# A nanobody against a Rhododendron RING-type E3 ubiquitin transferase

The target, a RING-type E3 ubiquitin transferase from Rhododendron: MCANDNTEEAADPEPEIELVVAPVGAGPAVEVGLNPNVIDLFPLLPFMIDGPVGFGGSECQICLEQFVDGENVRILPTCRHIFHDHCIKTWLASRTECAVCRHEYLGWEAEMVPPDAP

The starting nanobody, numbered sequentially along its chain: QVQLQESGGGLVQPGGSLRLSCAASGFFFSIFNMRWYRQAPGEEREFVAFILWDGAITNYADSVKGRFTISRDNGKNTLYLQMNSLKPEDTAVYFCVASLSPGEKSWGQGTQVTVSS

Co-folded model of the target and the binder:
Amino acid sequence: MCANDNTEEAADPEPEIELVVAPVGAGPAVEVGLNPNVIDLFPLLPFMIDGPVGFGGSECQICLEQFVDGENVRILPTCRHIFHDHCIKTWLASRTECAVCRHEYLGWEAEMVPPDAP
Amino acid sequence: QVQLQESGGGLVQPGGSLRLSCAASGFFFSIFNMRWYRQAPGEEREFVAFILWDGAITNYADSVKGRFTISRDNGKNTLYLQMNSLKPEDTAVYFCVASLSPGEKSWGQGTQVTVSS
Repeated sequence: MCANDNTEEAADPEPEIELVVAPVGAGPAVEVGLNPNVIDLFPLLPFMIDGPVGFGGSECQICLEQFVDGENVRILPTCRHIFHDHCIKTWLASRTECAVCRHEYLGWEAEMVPPDAP
Repeated sequence: QVQLQESGGGLVQPGGSLRLSCAASGFFFSIFNMRWYRQAPGEEREFVAFILWDGAITNYADSVKGRFTISRDNGKNTLYLQMNSLKPEDTAVYFCVASLSPGEKSWGQGTQVTVSS
């Protein structure tokens, strides 16, 4: 699962996760993810075998584990790819695009305001 | 296979009310954000209202704010627009719209609303 990323650190001869962000102002790459409040607006629904599965089928492409019937899955609202909630929240904590198709979600909340023009 | 069918339009006097419905089929309505647009004669389509997939957030064009209310019933796969205090300027064909995939919008056939004294 996505939590197993931490155990890979222990196997690495240099136990550094490049995504471990230094304190503010200490500075290597600041990896800016999506605002968690925006992620919480994406659909969260129980996985159903005959329900919406999106591209990639019945498996979370972040952790490569199959969804269990009835567990909550998070659906990215533009591309419709489906993930475990914790997997996609971890992914989007430092990235702004879908883990499968790389559709950009930075600024997605603009869909919730009146558009200037189509 | 995807269908959006608007209904509830008609002729109404200024100050009157109408409720539009949009019946959705052929896709899993409950996970899609929905919008109403309208098009007056000789004009481009303009945004009217937005509703989040679960109904928790709505937004409106300034010209209708306070008079129109968007809502949805995910159990019935239906989108609604309650239009109060109608003005002649609201005369248009009204469309419900779903963004089914990146760059792809699905539009209904439209329902005519005419506000005339």

All structures and outcomes described here are computed predictions, and none comes from an experiment.

## CDR2 and target M112

The first mutant, F50Y in the binder's CDR2, scores far below the starting design, which remains the reference, the best design so far. F50 rests against target E111 and M112, whereas the model cannot place the tyrosine mutant with confidence. The only addition is a hydroxyl, so the site probably lacks either room or a hydrogen-bond partner for it.

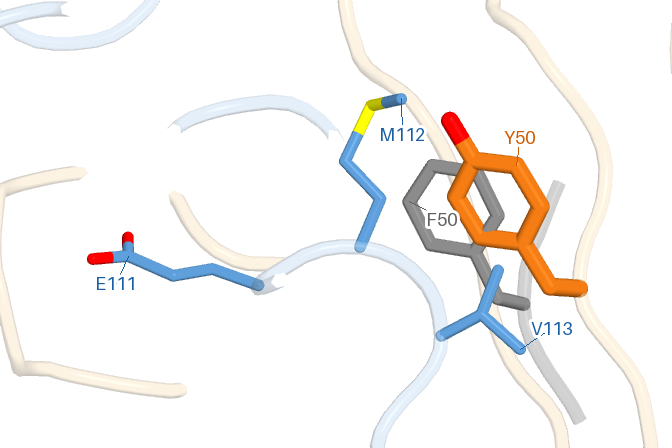
F50Y beside target E111, M112 and V113, with the old side chain gray, the new one orange and target residues blue. Only one of the repeated predictions is pictured each time, with dashes for its possible hydrogen bonds; the discussion ignores those that don't recur across predictions.

## The edge at target R80

Combining F32E in CDR1 with S99V and S101G in CDR3 gives a mutant that comes out ahead in the prediction. F32 simply lies against target R80, while E32 forms a salt bridge with it. V99 keeps the backbone hydrogen bond that S99 makes to that arginine, and G101 grazes target T78 and R80 where serine has no steady contact. Binder I31 also gains target F55, and binder W53 gains target L44. Charge pairing is a plausible cause, though no substitution is tested alone. All three enter the reference.

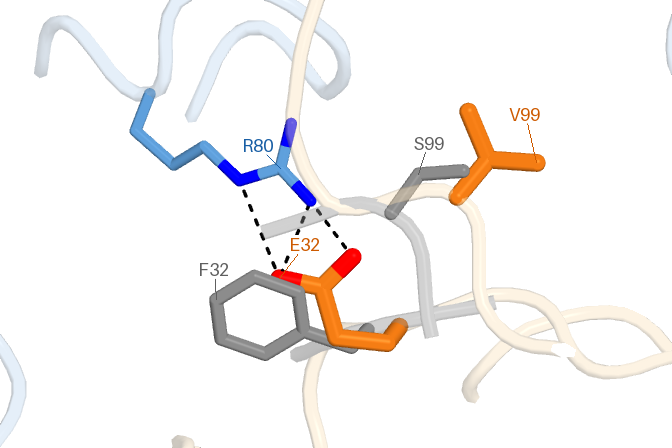
F32E and S99V with target R80.

## CDR1 and the patch around target L45

With F28I in CDR1 and L52T in CDR2, the binder is much less likely to bind, by the model. In the reference, F28 covers target L45, P52, V53 and F55, and binder L52 meets target L41. The mutant has no reliable placement. Both substitutions shrink a hydrophobic side chain and add a branch near the backbone, so either might loosen the fit. Neither is kept.

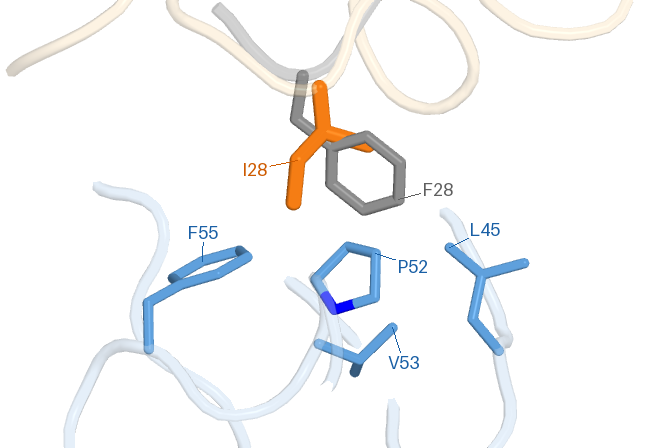
F28I with target L45, P52, V53 and F55.

The mutant carrying F28W, L100V and P102A scores below the reference and is set aside. W28 retains target L45, P52 and V53 but trades F55 for I75. In CDR3, V100 brushes target R80 as lightly as leucine does. A102 only grazes target T78, whereas proline sits against both T78 and H103. The cost could lie in the larger ring or in the thinner CDR3 contact.

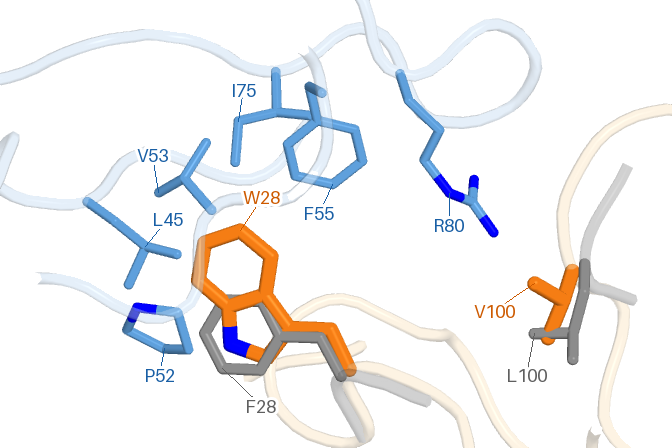
F28W and L100V with target L45, P52, V53, F55, I75 and R80.

F28Y, L100P and G101V together come out far behind in the prediction, leaving the reference unchanged. No dependable complex emerges. Tyrosine brings a hydroxyl to the nonpolar patch under F28. Proline and valine restrict the CDR3 backbone where L100 and G101 lightly touch target R80, and either effect could be responsible.

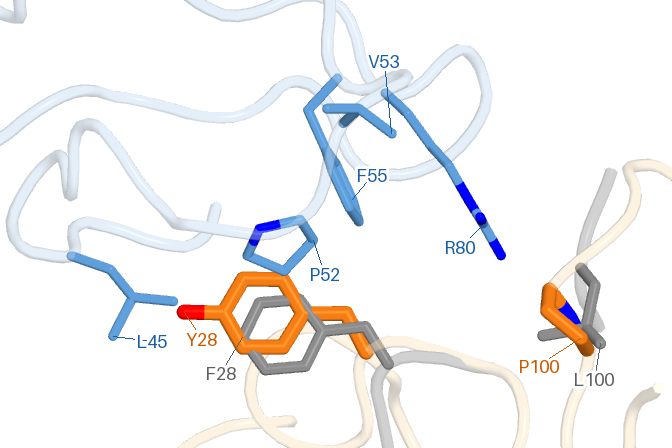
F28Y and L100P with target L45, P52, V53, F55 and R80.

Three CDR1 substitutions, F28L, I31R and R35T, yield a mutant that scores far below the reference and is dropped. Its position on the target is uncertain. Besides removing the F28 ring, it puts a charge where I31 nestles among target P43, L45, F55 and I75. It also removes R35, which holds target E111 through a salt bridge and a hydrogen bond to its backbone. Threonine is too short and lacks the charge to do the same.

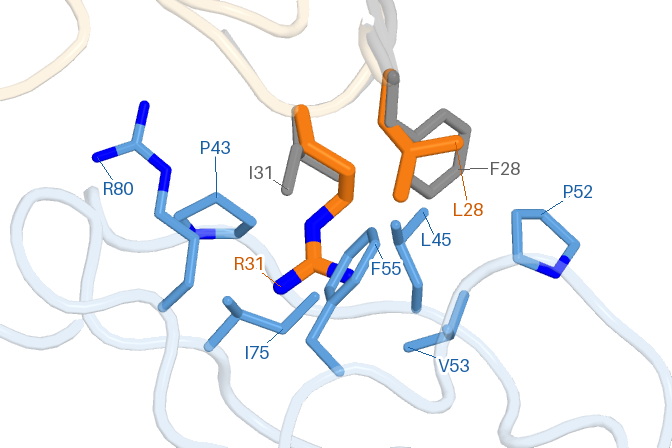
I31R and F28L, laid onto the earlier design's pose, with target P43, L45, P52, V53, F55, I75 and R80.

By the model, a mutant with I31L, F50W and L52K is far less likely to bind, and it too is discarded. No trustworthy pose shows what the new residues do. Leucine preserves the hydrophobic character of I31, but tryptophan adds bulk beside target E111 and M112, and lysine brings a charge to target L41. These last two look the harsher changes, although that is an inference.

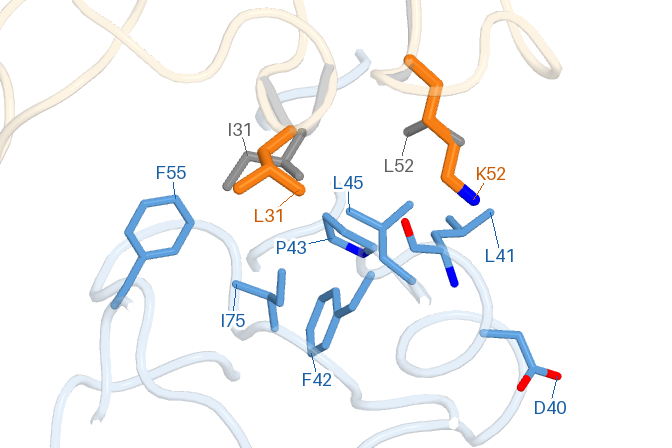
I31L and L52K, laid onto the earlier design's pose, with target D40, L41, F42, P43, L45, F55 and I75.

## CDR1 and its neighbouring loops

The pair E32D and L100F comes out behind in the prediction and is not retained. D32 still forms the salt bridge to target R80, and F100 leans on that arginine more fully than leucine does. Meanwhile binder P102 loses target H103. The shorter acid or the larger ring may shift CDR3, which suggests that extra contact at one residue can be offset nearby.

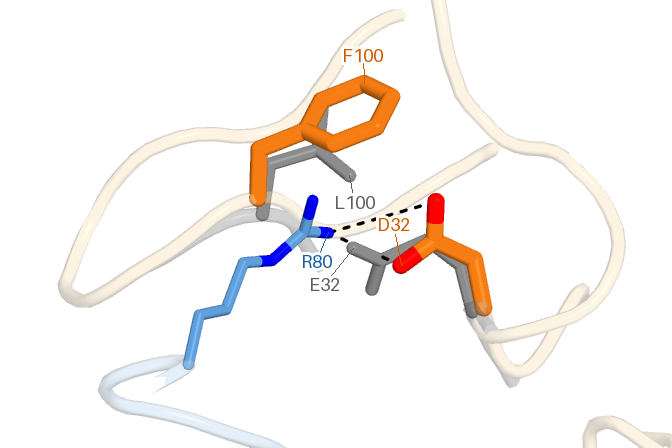
L100F and E32D with target R80.

A mutant bearing F28P, N33P and L52N scores far below the reference, which stands. The model finds no convincing arrangement for it. Prolines replace both the F28 ring and N33, which skims target W108, and they may distort CDR1. Asparagine also makes a polar partner for target L41 where leucine makes a hydrophobic one.

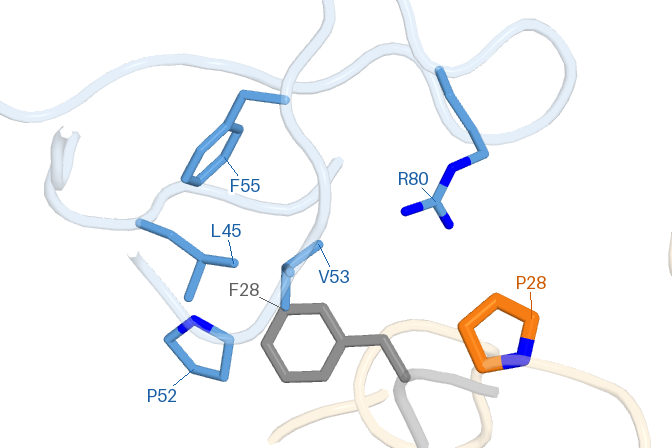
F28P with target L45, P52, V53, F55 and R80.

## The span from target M112 to T78

F50L alone makes the binder more likely to bind, by the model, and becomes the reference. Where phenylalanine meets target E111 and M112, leucine meets M112 and V113. Binder N33 and L52 now reach target M112 as well, and binder N59 reaches target P114. In exchange, binder I31 loses target F55 and binder P102 loses target H103. A smaller, still hydrophobic side chain seems to let its neighbours close around the methionine.

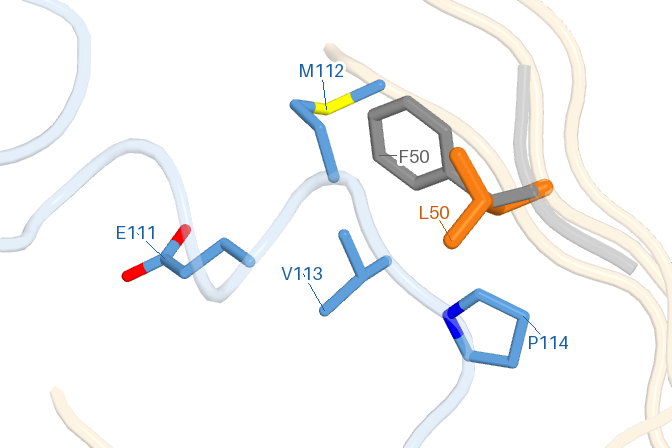
F50L with target E111, M112, V113 and P114.

With F28D and L100Q, the mutant comes out far behind in the prediction and is abandoned. It cannot be confidently positioned. L100 in this reference makes a backbone hydrogen bond to target R80, which glutamine could in principle keep. Aspartate, however, offers a charge to the hydrophobic patch that F28 covers, making it the likelier culprit.

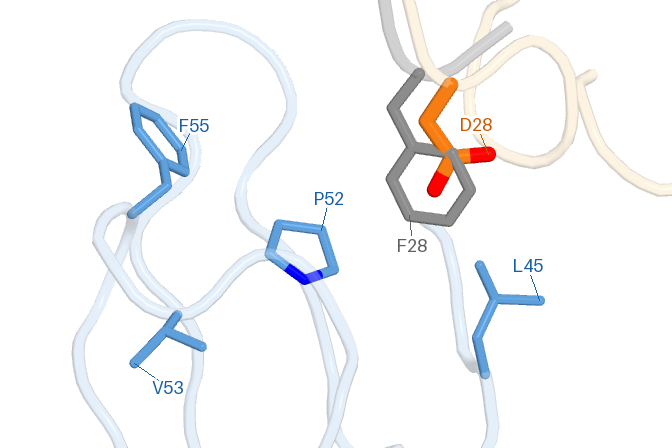
F28D with target L45, P52, V53 and F55.

D54N in CDR2 with P102I in CDR3 scores above the reference, and both are carried forward. Neither aspartate nor asparagine at binder position 54 has a lasting target contact, and I102 lies against target T78 just as proline does. The contacts do not explain the gain. Removing a negative charge near an acidic target might help, as might freeing the CDR3 backbone.

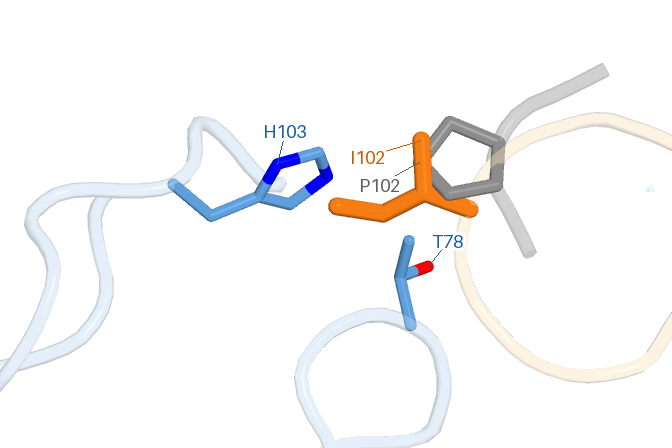
P102I with target T78 and H103.

The combination of F28L and L50D is far less likely to bind, by the model, and is not adopted. L28 keeps target P52 and F55 but loses L45. D50 only grazes target M112 and P114, in place of leucine's close fit with M112 and V113. Binder N33 loses target M112, binder F47 loses target P115, and the salt bridge from binder R35 to target E111 breaks. An acid at position 50 plausibly upsets this region, though F28L may share the blame.

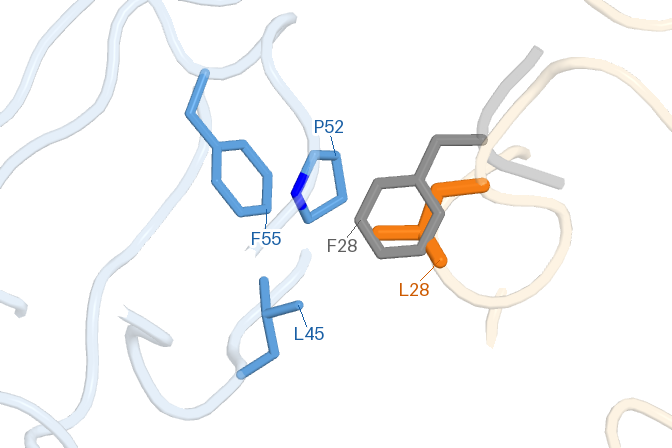
F28L with target L45, P52 and F55.

On its own, L50W scores far below the reference, so leucine stays. Tryptophan still touches target M112 but exchanges V113 for P114. Binder R35 and N59 lose their hydrogen bonds to the backbone of target E111 and M112, respectively, and binder L52 loses M112. The large ring probably wedges the surfaces apart. Limited space would also account for tyrosine faring much worse than phenylalanine here, and leucine better.

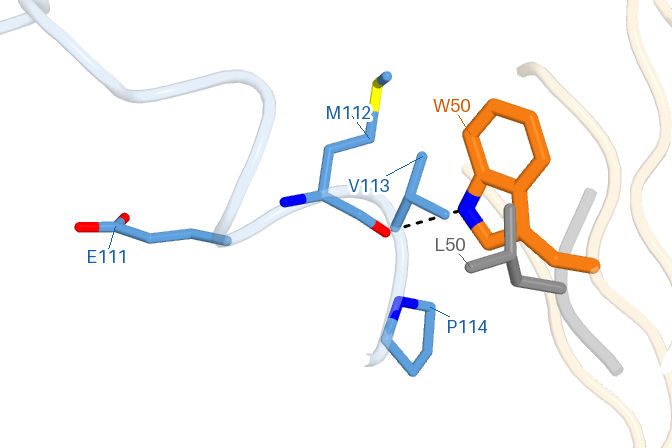
L50W with target E111, M112, V113 and P114.

## Target L41 and the CDR3 rim

R35K paired with W53V comes out far behind in the prediction, and both are left out. The model offers no credible pose. In the reference, binder W53 hydrogen-bonds to the backbone of target L41 and spreads across F42, P43, L44 and L45. Valine has neither its area nor its ring NH. Lysine keeps the charge of R35 but may not engage both the side chain and backbone of target E111.

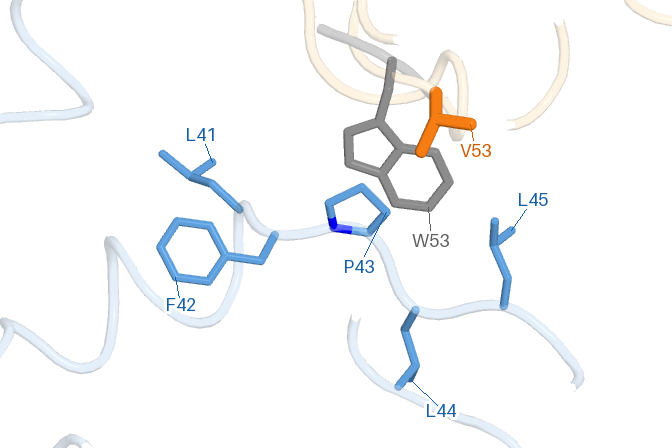
W53V with target L41, F42, P43, L44 and L45.

G101P with I102V scores about level with the reference, which is retained. G101 only skims target P77, T78 and R80, while proline settles against R80. V102 gives up isoleucine's contact with target T78. The gain and loss may cancel, or both may matter little.

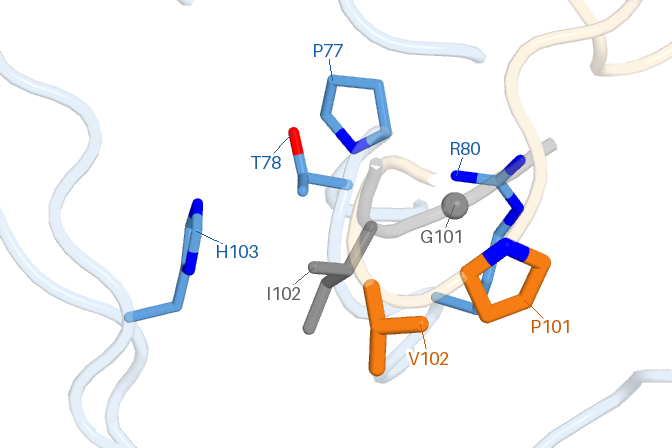
G101P and I102V with target P77, T78, R80 and H103.

The CDR3 substitution K105H leaves the binder about as likely to bind, by the model, and is not taken up. Neither side chain touches the target consistently, which fits the neutral result. Binder I102 picks up target H103 without evident benefit.

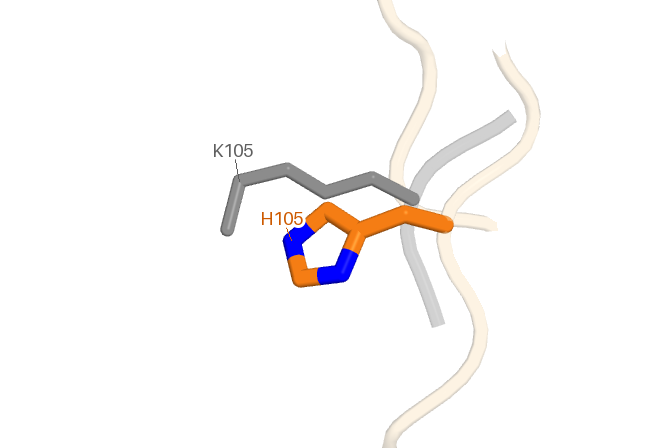
K105H, with no target residue close enough to be drawn.

E32Q together with L52I scores far below the reference and is not kept. Uncharged Q32 only brushes target R80, so the salt bridge is gone. Binder I52 keeps target M112 but loses L41, while binder N33 loses target M112 and binder L50 loses target V113. Both substitutions look conservative, yet one removes a charge and the other moves a branch, and their effects cannot be separated.

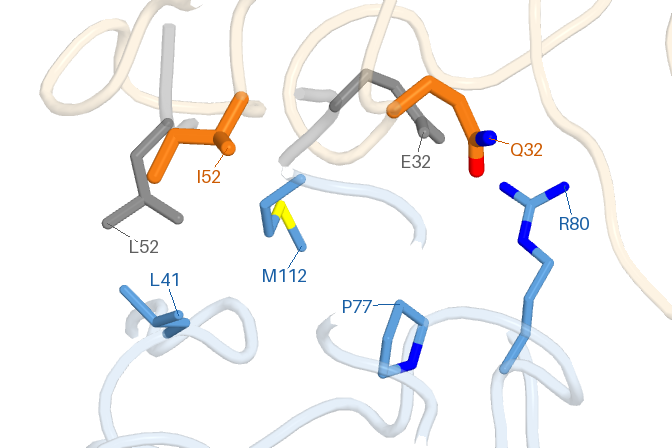
L52I and E32Q with target L41, P77, R80 and M112.

## The whole interface

The best design carries F32E, S99V, S101G, F50L, D54N and P102I. It scores far above the start, and its predicted interface is confident.

Its sequence: QVQLQESGGGLVQPGGSLRLSCAASGFFFSIENMRWYRQAPGEEREFVALILWNGAITNYADSVKGRFTISRDNGKNTLYLQMNSLKPEDTAVYFCVAVLGIGEKSWGQGTQVTVSS

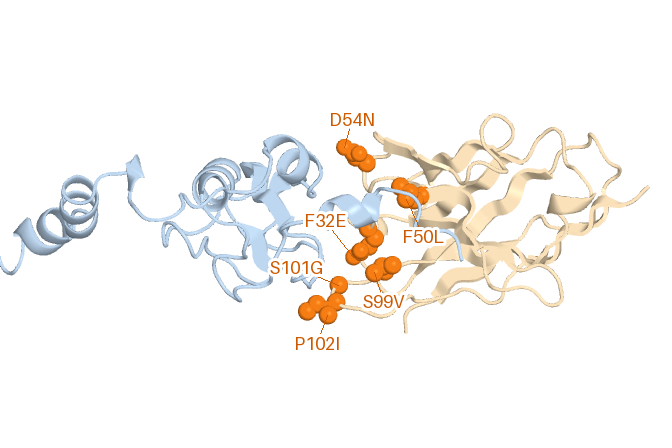
The final complex, with the target pale blue, the binder pale orange and side chains that differ from the start as orange spheres.

The predictions favor hydrophobic cover over the target's L41–L45 stretch and nearby P52, F55 and I75, supplied by binder F28, I31, L52, W53 and I57. Every mutant altering F28, I31, L52 or W53 falls behind, although always with other substitutions present.

Along target M112–P115, they favor a medium-sized hydrophobic residue at binder position 50, the clearest single-residue preference. Leucine works there alongside binder N33, F47 and N59. Charge pairing accompanies this packing, with binder E32 facing target R80 and binder R35 facing target E111. CDR3 looks more forgiving, with isoleucine at 102 against target T78 and little preference between lysine and histidine at 105.

The predictions argue against tyrosine or tryptophan at binder position 50. More tentatively, they also disfavor charged or polar side chains on the hydrophobic patches, a small replacement for W53, and the loss of either salt bridge.